# Side-chain changes in a minibinder against a BrnT family toxin

A glycine marked the target site, sitting just past the end of a helix and leaving a stretch of backbone with no side chain to cover it. The helix carried alanines, a leucine and an isoleucine among its polar residues, and two arginines lay nearby. The target was a BrnT family toxin from Alphaproteobacteria, and the sequence used may be one domain of it.

Target sequence: MEFEWDENKRLANIAKHGIDFRIAITVFLAPAALRRSDRNEERWITIGPVRHRLVAVVWTPRGEAKRIISARPARPDEREDYARHVGGHPVG

Starting minibinder, 72 residues: MSIEELKRKLRRAMRKNIKAVASGDYEAVEKYANAVEYYSELLEEKGVSEDTLFKIYLAMAKYFAKYGPDDQ

A model of the two together, with the target as the first chain:
């Protein structure tokens, strides 16, 4: 699994959210919730544990790689999505 | 509160956020990242663009990458 990002965005994300992309990519190593983020560009949000909290990682596919756009704390609705995904609660 | 005062408060919150990350104090990271978001939202309400905010975040991060959090 390959990852890429803009180095300036990685640095800004640390200042803004306290989350390093180098660590945020560990979200892909465990069960996670997934949602589509942007209608005009194929952009996804993966919600799952990173260290000690739930993180929402925004990414877009780039060939075999995932390009990381941002990483931030999961919002309440995203935390609910994660709980339903891993808790087995039926959605519909 | 003026845009310049908000920018000063934003920079202070970011400095504390980055120092908390470096020390592994993730409870403090949550606190200071919330403060960064708060002042960022107030700046946006006063017309400061997302691009300008990005440049501010980046400048702070680059300063710490060059000089380290202990240069205070």
């Amino acid at each position: 699994m390959e990852f890429e990002w803009d180095e300036n965005k990685r640095l800004a994300n640390i200042a803004k959210h306290g989350i390093d992309f180098r660590i945020a990519i560990t979200v892909f190593l465990a069960p996670a919730a997934l949602r589509r983020s942007d209608r005009n560009e194929e952009r996804w949000i993966t919600i799952g544990p990173v260290r000690h909290r739930l993180v929402a990682v925004v990414w877009t596919p780039r060939g075999e790689a995932k390009r990381i756009i941002s990483a931030r704390p999961a919002r309440p609705d995203e935390r609910e999505d994660y709980a339903r995904h891993v808790g087995g609660h039926p959605v519909g | 509160m003026s845009i310049e005062e908000l920018k000063r408060k934003l920079r202070r919150a970011m400095r504390k956020n980055i120092k908390a990350v470096a020390s592994g104090d993730y409870e403090a990271v949550e606190k200071y990242a919330n403060a960064v978001e708060y002042y960022s939202e107030l700046l946006e309400e006063k017309g400061v663009s997302e691009d300008t905010l990005f440049k501010i975040y980046l400048a702070m991060a680059k300063y710490f990458a060059k000089y380290g959090p202990d240069d205070q």

Every structure here was predicted, and every binding outcome was inferred from those predictions without any measurement.

The starting binder met the target with three helices. From helix 1, Met14, Asn17 and Ile18 gathered around target Ala15, and Val21 lay against the glycine, target Gly18. From helix 2, Tyr26, Val29, Ala33 and Val36 met target Arg51, Gly18, His17 and Lys16, respectively. From helix 3, Phe54, Tyr57, Leu58, Ala61 and Lys62 lined the target helix between Asn8 and Lys16.

## 1. Tyr57→Ile

The Tyr57→Ile mutant ranked far lower than the starting design. In binder helix 3, the tyrosine had rested against target Ala12 and Lys16, and with isoleucine the binder could not be placed reliably. A shorter, β-branched side chain probably could not span the same surface. Tyr57 stayed.

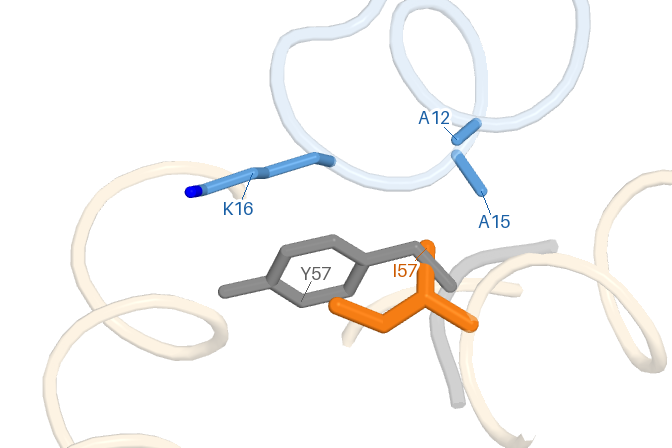
Tyr57→Ile, with the old side chain in gray, the new one in orange, and target Ala12, Ala15 and Lys16 in blue. Here and below, any dashes link polar atoms that lie close in one sampled model; the text goes by what most predictions agree on, which may be fewer bonds.

## 2. Val29→Ser

Changing Val29→Ser in helix 2 improved predicted binding over the start. Valine had pressed against target Gly18, whereas serine only grazed it. A small polar side chain may suit the exposed backbone of this loop better than a branched hydrocarbon, although no new hydrogen bond appeared. This mutant became the best design so far.

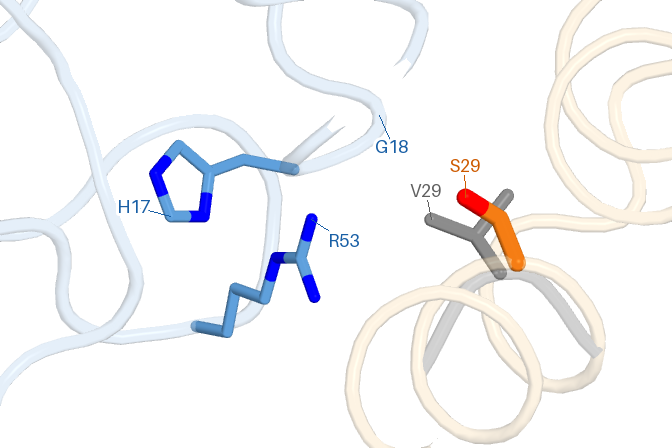
Val29→Ser beside target His17, Gly18 and Arg53.

## 3. Ala61→Asn

With Ala61→Asn, the binder scored far below the best design so far. The alanine's methyl group, on helix 3, had sat against target Leu11. Asparagine made only faint contact with target Asn8 and Leu11, and a new contact between binder Phe64 and target Ile14 did not compensate. A larger, polar amide was probably a poor partner for the leucine, and Ala61 was kept.

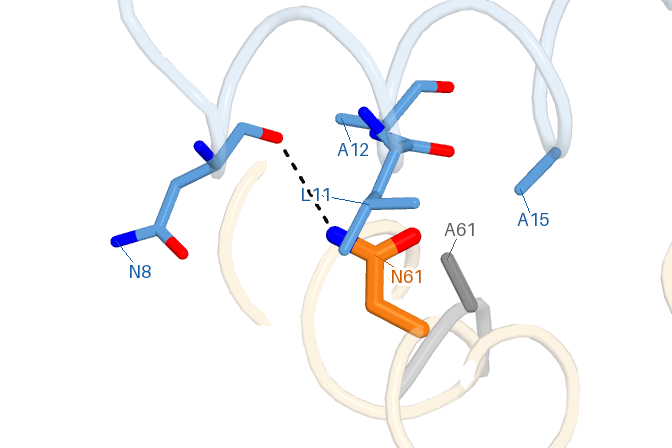
Ala61→Asn with target Asn8, Leu11, Ala12 and Ala15.

## 4. Tyr57→Phe

Tyr57→Phe greatly reduced predicted binding. Phenylalanine lay against target Ala12 and Lys16 just as tyrosine had, so the contacts did not explain the drop. The two side chains differ only by a hydroxyl, which suggested that this group mattered, though it showed no hydrogen bond to the target. The change was dropped.

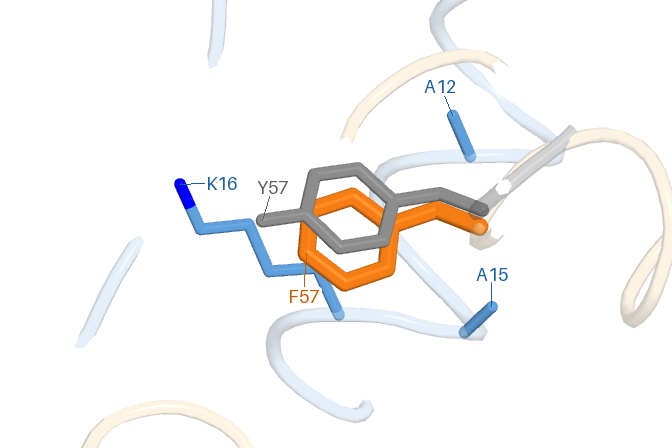
Tyr57→Phe near target Ala12, Ala15 and Lys16.

## 5. Met14→Ile

The Met14→Ile mutant ranked higher than the best design so far. Both side chains reached from helix 1 to target Ala15, so the gain involved no new partner. Isoleucine has fewer rotatable bonds than methionine and may have offered the alanine a firmer nonpolar surface. Binder Ile14 was carried forward with Ser29.

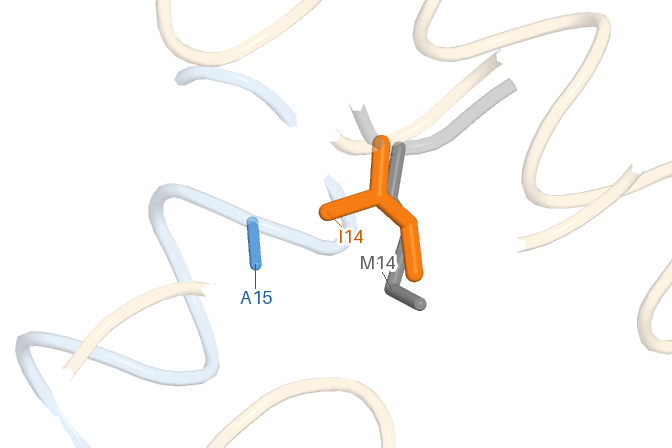
Binder Met14→Ile next to target Ala15.

## 6. Val21→Lys

Val21→Lys in helix 1 was expected to hurt binding severely. Lysine kept the valine's contact with target Gly18 and added target Ile14, but it brought a positive charge close to target Arg51. Binder Tyr26 also stopped lying against that arginine. Repulsion between like charges was a likely cause, and Val21 remained.

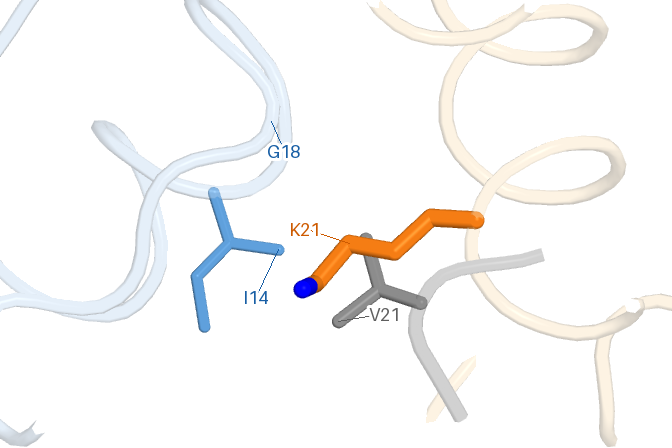
Val21→Lys alongside target Ile14 and Gly18.

## 7. Tyr26→Trp and Leu58→Ser

Together, Tyr26→Trp and Leu58→Ser scored far below the best design so far. In helix 2, tryptophan leaned on target Arg51 and His52 but lacked the tyrosine's hydrogen bond to Arg51. In helix 3, leucine had fitted against target Asn8 and Leu11, while serine merely brushed Asn8 and Ala12. Either the lost bond or the lost nonpolar cover could have been responsible. Neither change was kept.

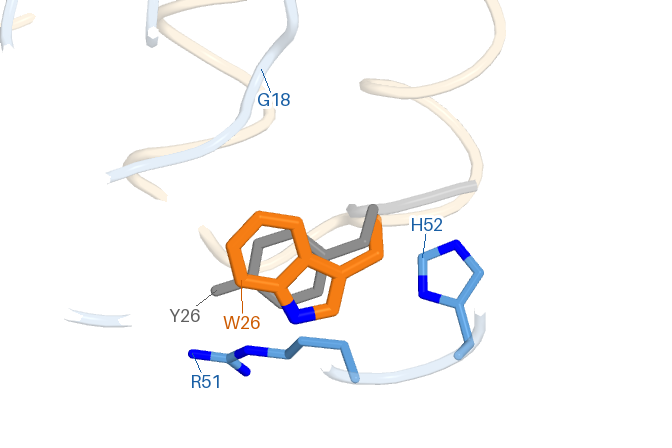
Tyr26→Trp with target Gly18, Arg51 and His52.

## 8. Phe54→Leu

On changing Phe54→Leu, predicted binding was sharply reduced. The ring had extended from helix 3 over target Lys9 and Ala12, and leucine made no lasting contact with the target. Hydrophobic character alone seemed insufficient here without the reach and flat face of the ring. Phe54 was retained.

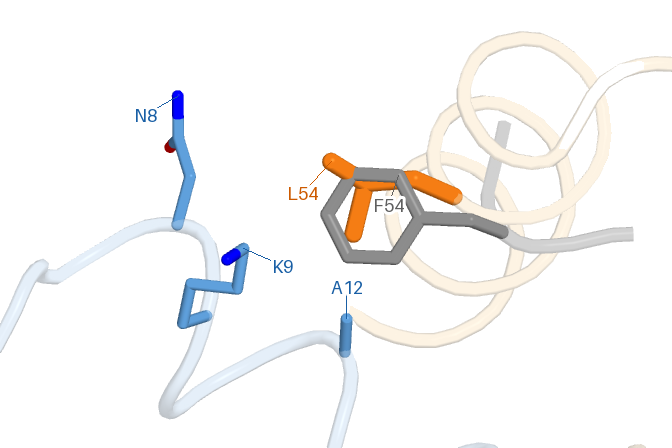
Phe54→Leu shown with target Asn8, Lys9 and Ala12.

## 9. Ile18→Leu and Asp70→Ser

The mutant combining Ile18→Leu and Asp70→Ser scored above the best design so far. In helix 1, isoleucine had contacted target Ala15, and leucine reached both Ala15 and target Ile14. Binder position 70, in a loop, had no persistent target contact before or after. The wider nonpolar contact was a plausible source of the gain, but removing a negative charge could also have contributed. Both changes were carried forward.

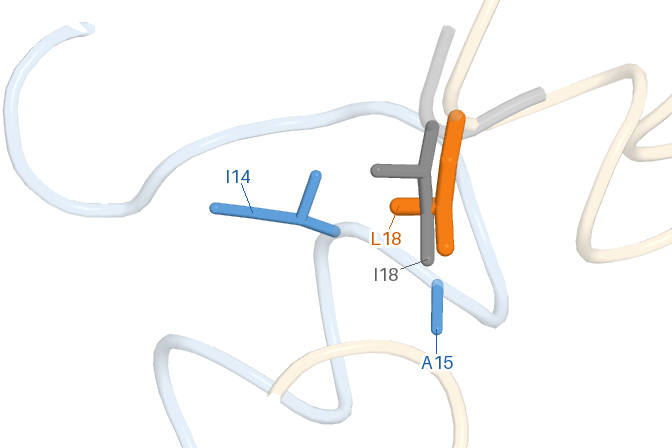
Binder Ile18→Leu beside target Ile14 and Ala15.

## 10. Asn17→Ser and Leu58→Phe

Pairing Asn17→Ser with Leu58→Phe gave a mutant that ranked far lower. The helix 1 asparagine had hydrogen-bonded to the backbone of target Ile14 and Ala15, whereas serine only skimmed target Gly18. Phenylalanine kept the leucine's partners, target Asn8 and Leu11. Serine may have been too small or the ring too bulky, and the pair could not distinguish these causes. Both were discarded.

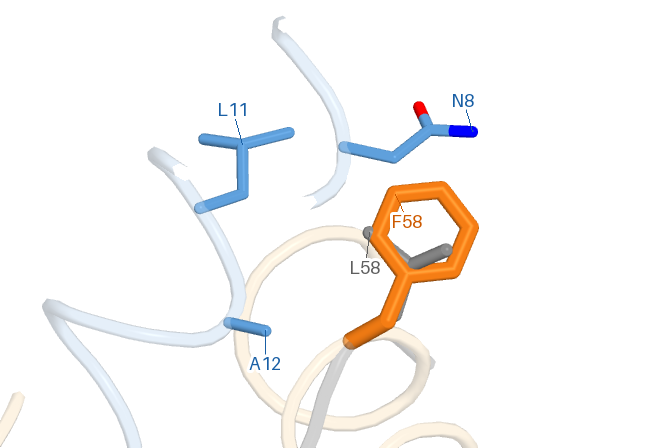
Leu58→Phe near target Asn8, Leu11 and Ala12.

## 11. Val21→Lys and Ser29→Ala

Val21→Lys with Ser29→Ala strongly reduced predicted binding. Lysine again lay against target Ile14 and Gly18 with its charge near target Arg51, and alanine lost the serine's light contact with Gly18. Because the lysine had done badly alone in mutant 6, it could account for this result, leaving the effect of alanine unknown. Val21 and Ser29 stayed.

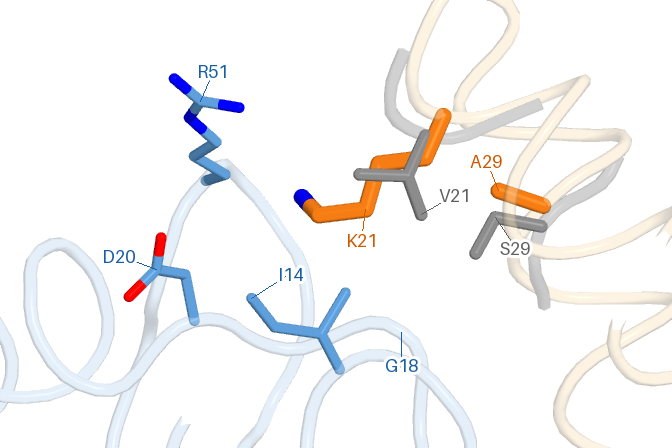
Val21→Lys and Ser29→Ala with target Ile14, Gly18, Asp20 and Arg51.

## 12. Leu18→Lys and Tyr57→Ile

The combination of Leu18→Lys and Tyr57→Ile was expected to hurt greatly. Leucine had covered target Ile14 and Ala15, and tyrosine had covered target Ala12 and Lys16, but the mutant gave no dependable model of the complex. Tyr57→Ile alone had done the same, so the lysine's share was unclear. Neither change went forward.

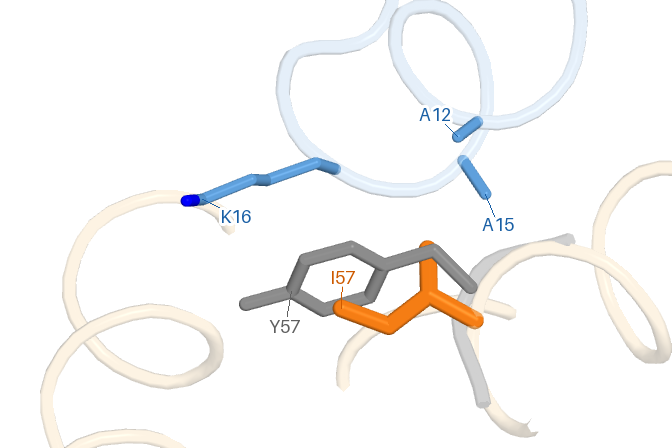
Tyr57→Ile shown with target Ala12, Ala15 and Lys16.

## 13. Asn17→Asp

Asn17→Asp scored far below the best design so far. The asparagine had bonded to the backbone of target Ile14 and Ala15, and with aspartate the binder's placement became uncertain. Aspartate is similar in shape but negatively charged and unable to donate a side-chain hydrogen bond. It was probably ill suited to the carbonyl oxygens exposed at the end of the target helix. Asn17 was kept.

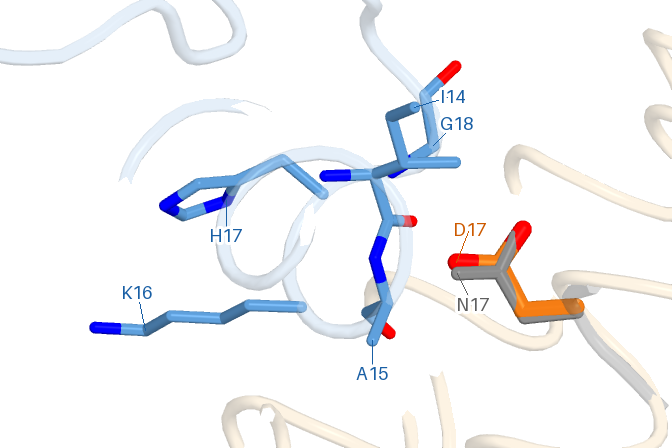
Asn17→Asp, with the mutant overlaid on the earlier design's pose, beside target Ile14 through Gly18.

## 14. Ser29→Tyr

With Ser29→Tyr, the design ranked much lower. Serine had scarcely met target Gly18, while tyrosine settled against both Gly18 and target Arg53, so the added contact did not explain the outcome. Since valine had also ranked below serine, bulk here may have kept helix 2 from sitting comfortably against the target loop. Ser29 remained.

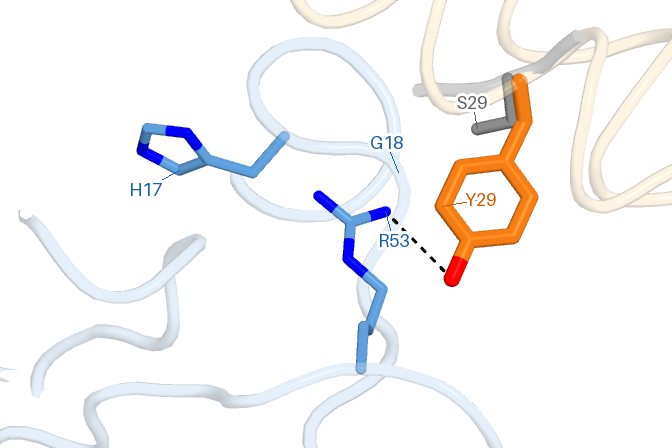
Ser29→Tyr next to target His17, Gly18 and Arg53.

## 15. Leu18→Arg

Leu18→Arg reduced predicted binding by a wide margin. Leucine had shielded target Ile14 and Ala15, and the arginine mutant had no trustworthy bound arrangement. That nonpolar patch probably offered a charged group little in return for shedding its water. The binder kept Leu18.

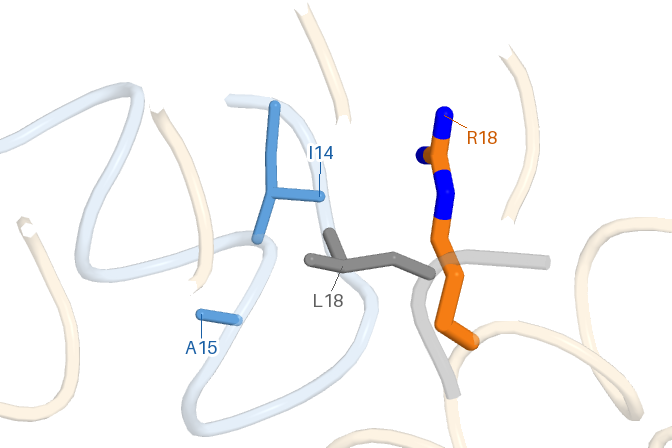
Leu18→Arg with target Ile14 and Ala15.

## 16. Asn17→Val

After Asn17→Val, predicted binding was essentially unchanged. Valine gave up the hydrogen bonds to the backbone of target Ile14 and Ala15 and made only glancing contact with those residues and target Gly18. Meanwhile, binder Val21 gained a contact with target Ile14, which may have offset the loss. The hydrogen bonds thus appeared replaceable, but with no clear gain Asn17 stayed.

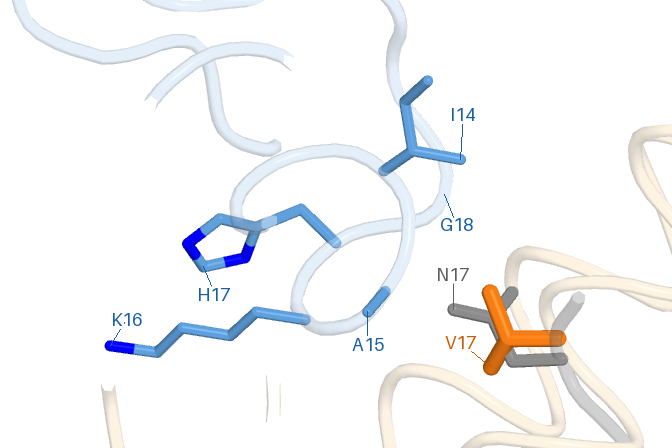
Asn17→Val alongside target Ile14, Ala15, Lys16, His17 and Gly18.

## 17. Ile14→Ala and Phe54→Leu

The binder carrying Ile14→Ala and Phe54→Leu ranked lower than the best design so far. Alanine retained only a trace of the isoleucine's contact with target Ala15. Phenylalanine had spanned target Asn8, Lys9 and Ala12, of which leucine just reached Ala12. Both changes removed nonpolar surface, and neither was kept. The drop was milder than for Phe54→Leu alone, but the parent designs differed, so this did not show that alanine helped.

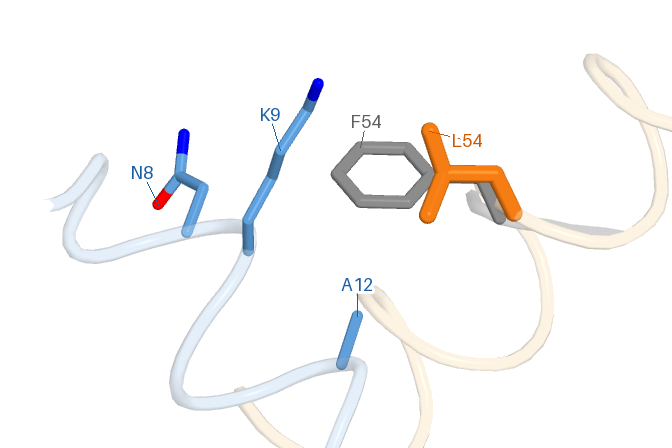
Phe54→Leu near target Asn8, Lys9 and Ala12.

## 18. Asn17→Leu and Ala61→Ile

Asn17→Leu together with Ala61→Ile scored far below the best design so far. Asparagine had bonded to the backbone of target Ile14 and Ala15, and alanine had nestled against target Leu11. The mutant could not be positioned with confidence. Either replacement may have crowded a close-fitting spot, but neither was tested alone, and both were dropped.

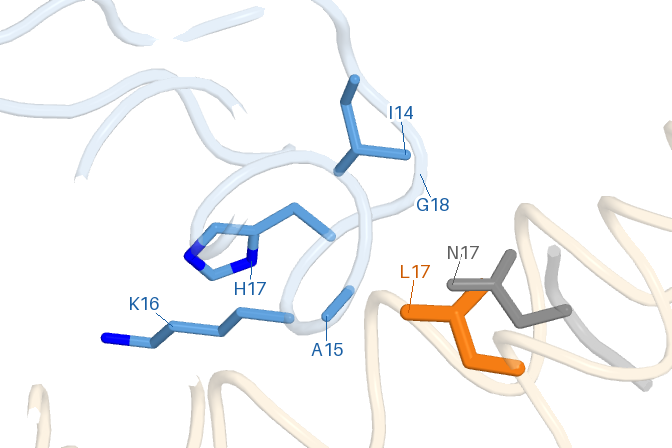
Asn17→Leu shown with target Ile14 through Gly18.

## The final design

The best design overall was mutant 9, which carried Met14→Ile, Ile18→Leu, Val29→Ser and Asp70→Ser. It ranked far higher than the start, and its interface was predicted with confidence.

Final sequence: MSIEELKRKLRRAIRKNLKAVASGDYEASEKYANAVEYYSELLEEKGVSEDTLFKIYLAMAKYFAKYGPSDQ

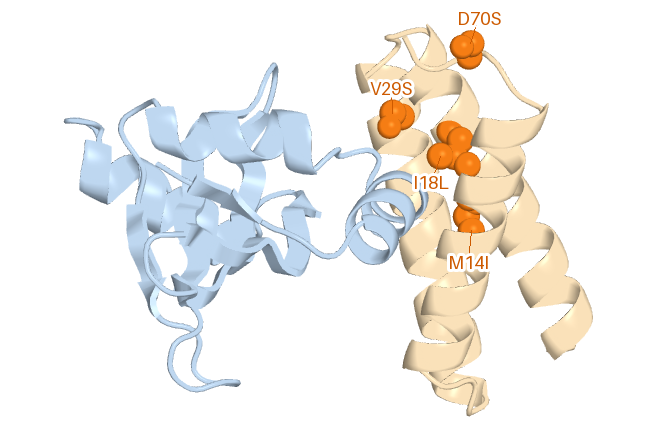
The whole final complex, with the target in pale blue, the binder in pale orange and the side chains that differ from the start as orange spheres.

## What this target wants from a binder

On binder helix 1, the predictions favored nonpolar side chains around target Ile14, Ala15 and Gly18: isoleucine at position 14, valine at 21, and leucine at 18, whose gain came jointly with Ser70. Position 17 accepted either asparagine, bonding to the target backbone, or a compact valine. Charge was disfavored along this face, whether as Asp17, Arg18 or a Lys21 close to target Arg51.

On helix 2, they favored a small serine at position 29, opposite target Gly18, over valine or tyrosine. Binder Tyr26 supplied a hydrogen bond to target Arg51, though it was never changed alone. Binder Glu30, Ala33 and Val36 met target Arg53, His17 and Lys16 in the final model and were not varied.

On helix 3, they favored aromatic rings around target Ala12, with phenylalanine at 54 and specifically tyrosine at 57. Alanine at 61 and leucine at 58 covered target Leu11, although the evidence for the leucine came only from paired changes. The predictions argued against trading either ring for a shorter aliphatic side chain, removing the hydroxyl of binder Tyr57, or placing a polar amide at position 61.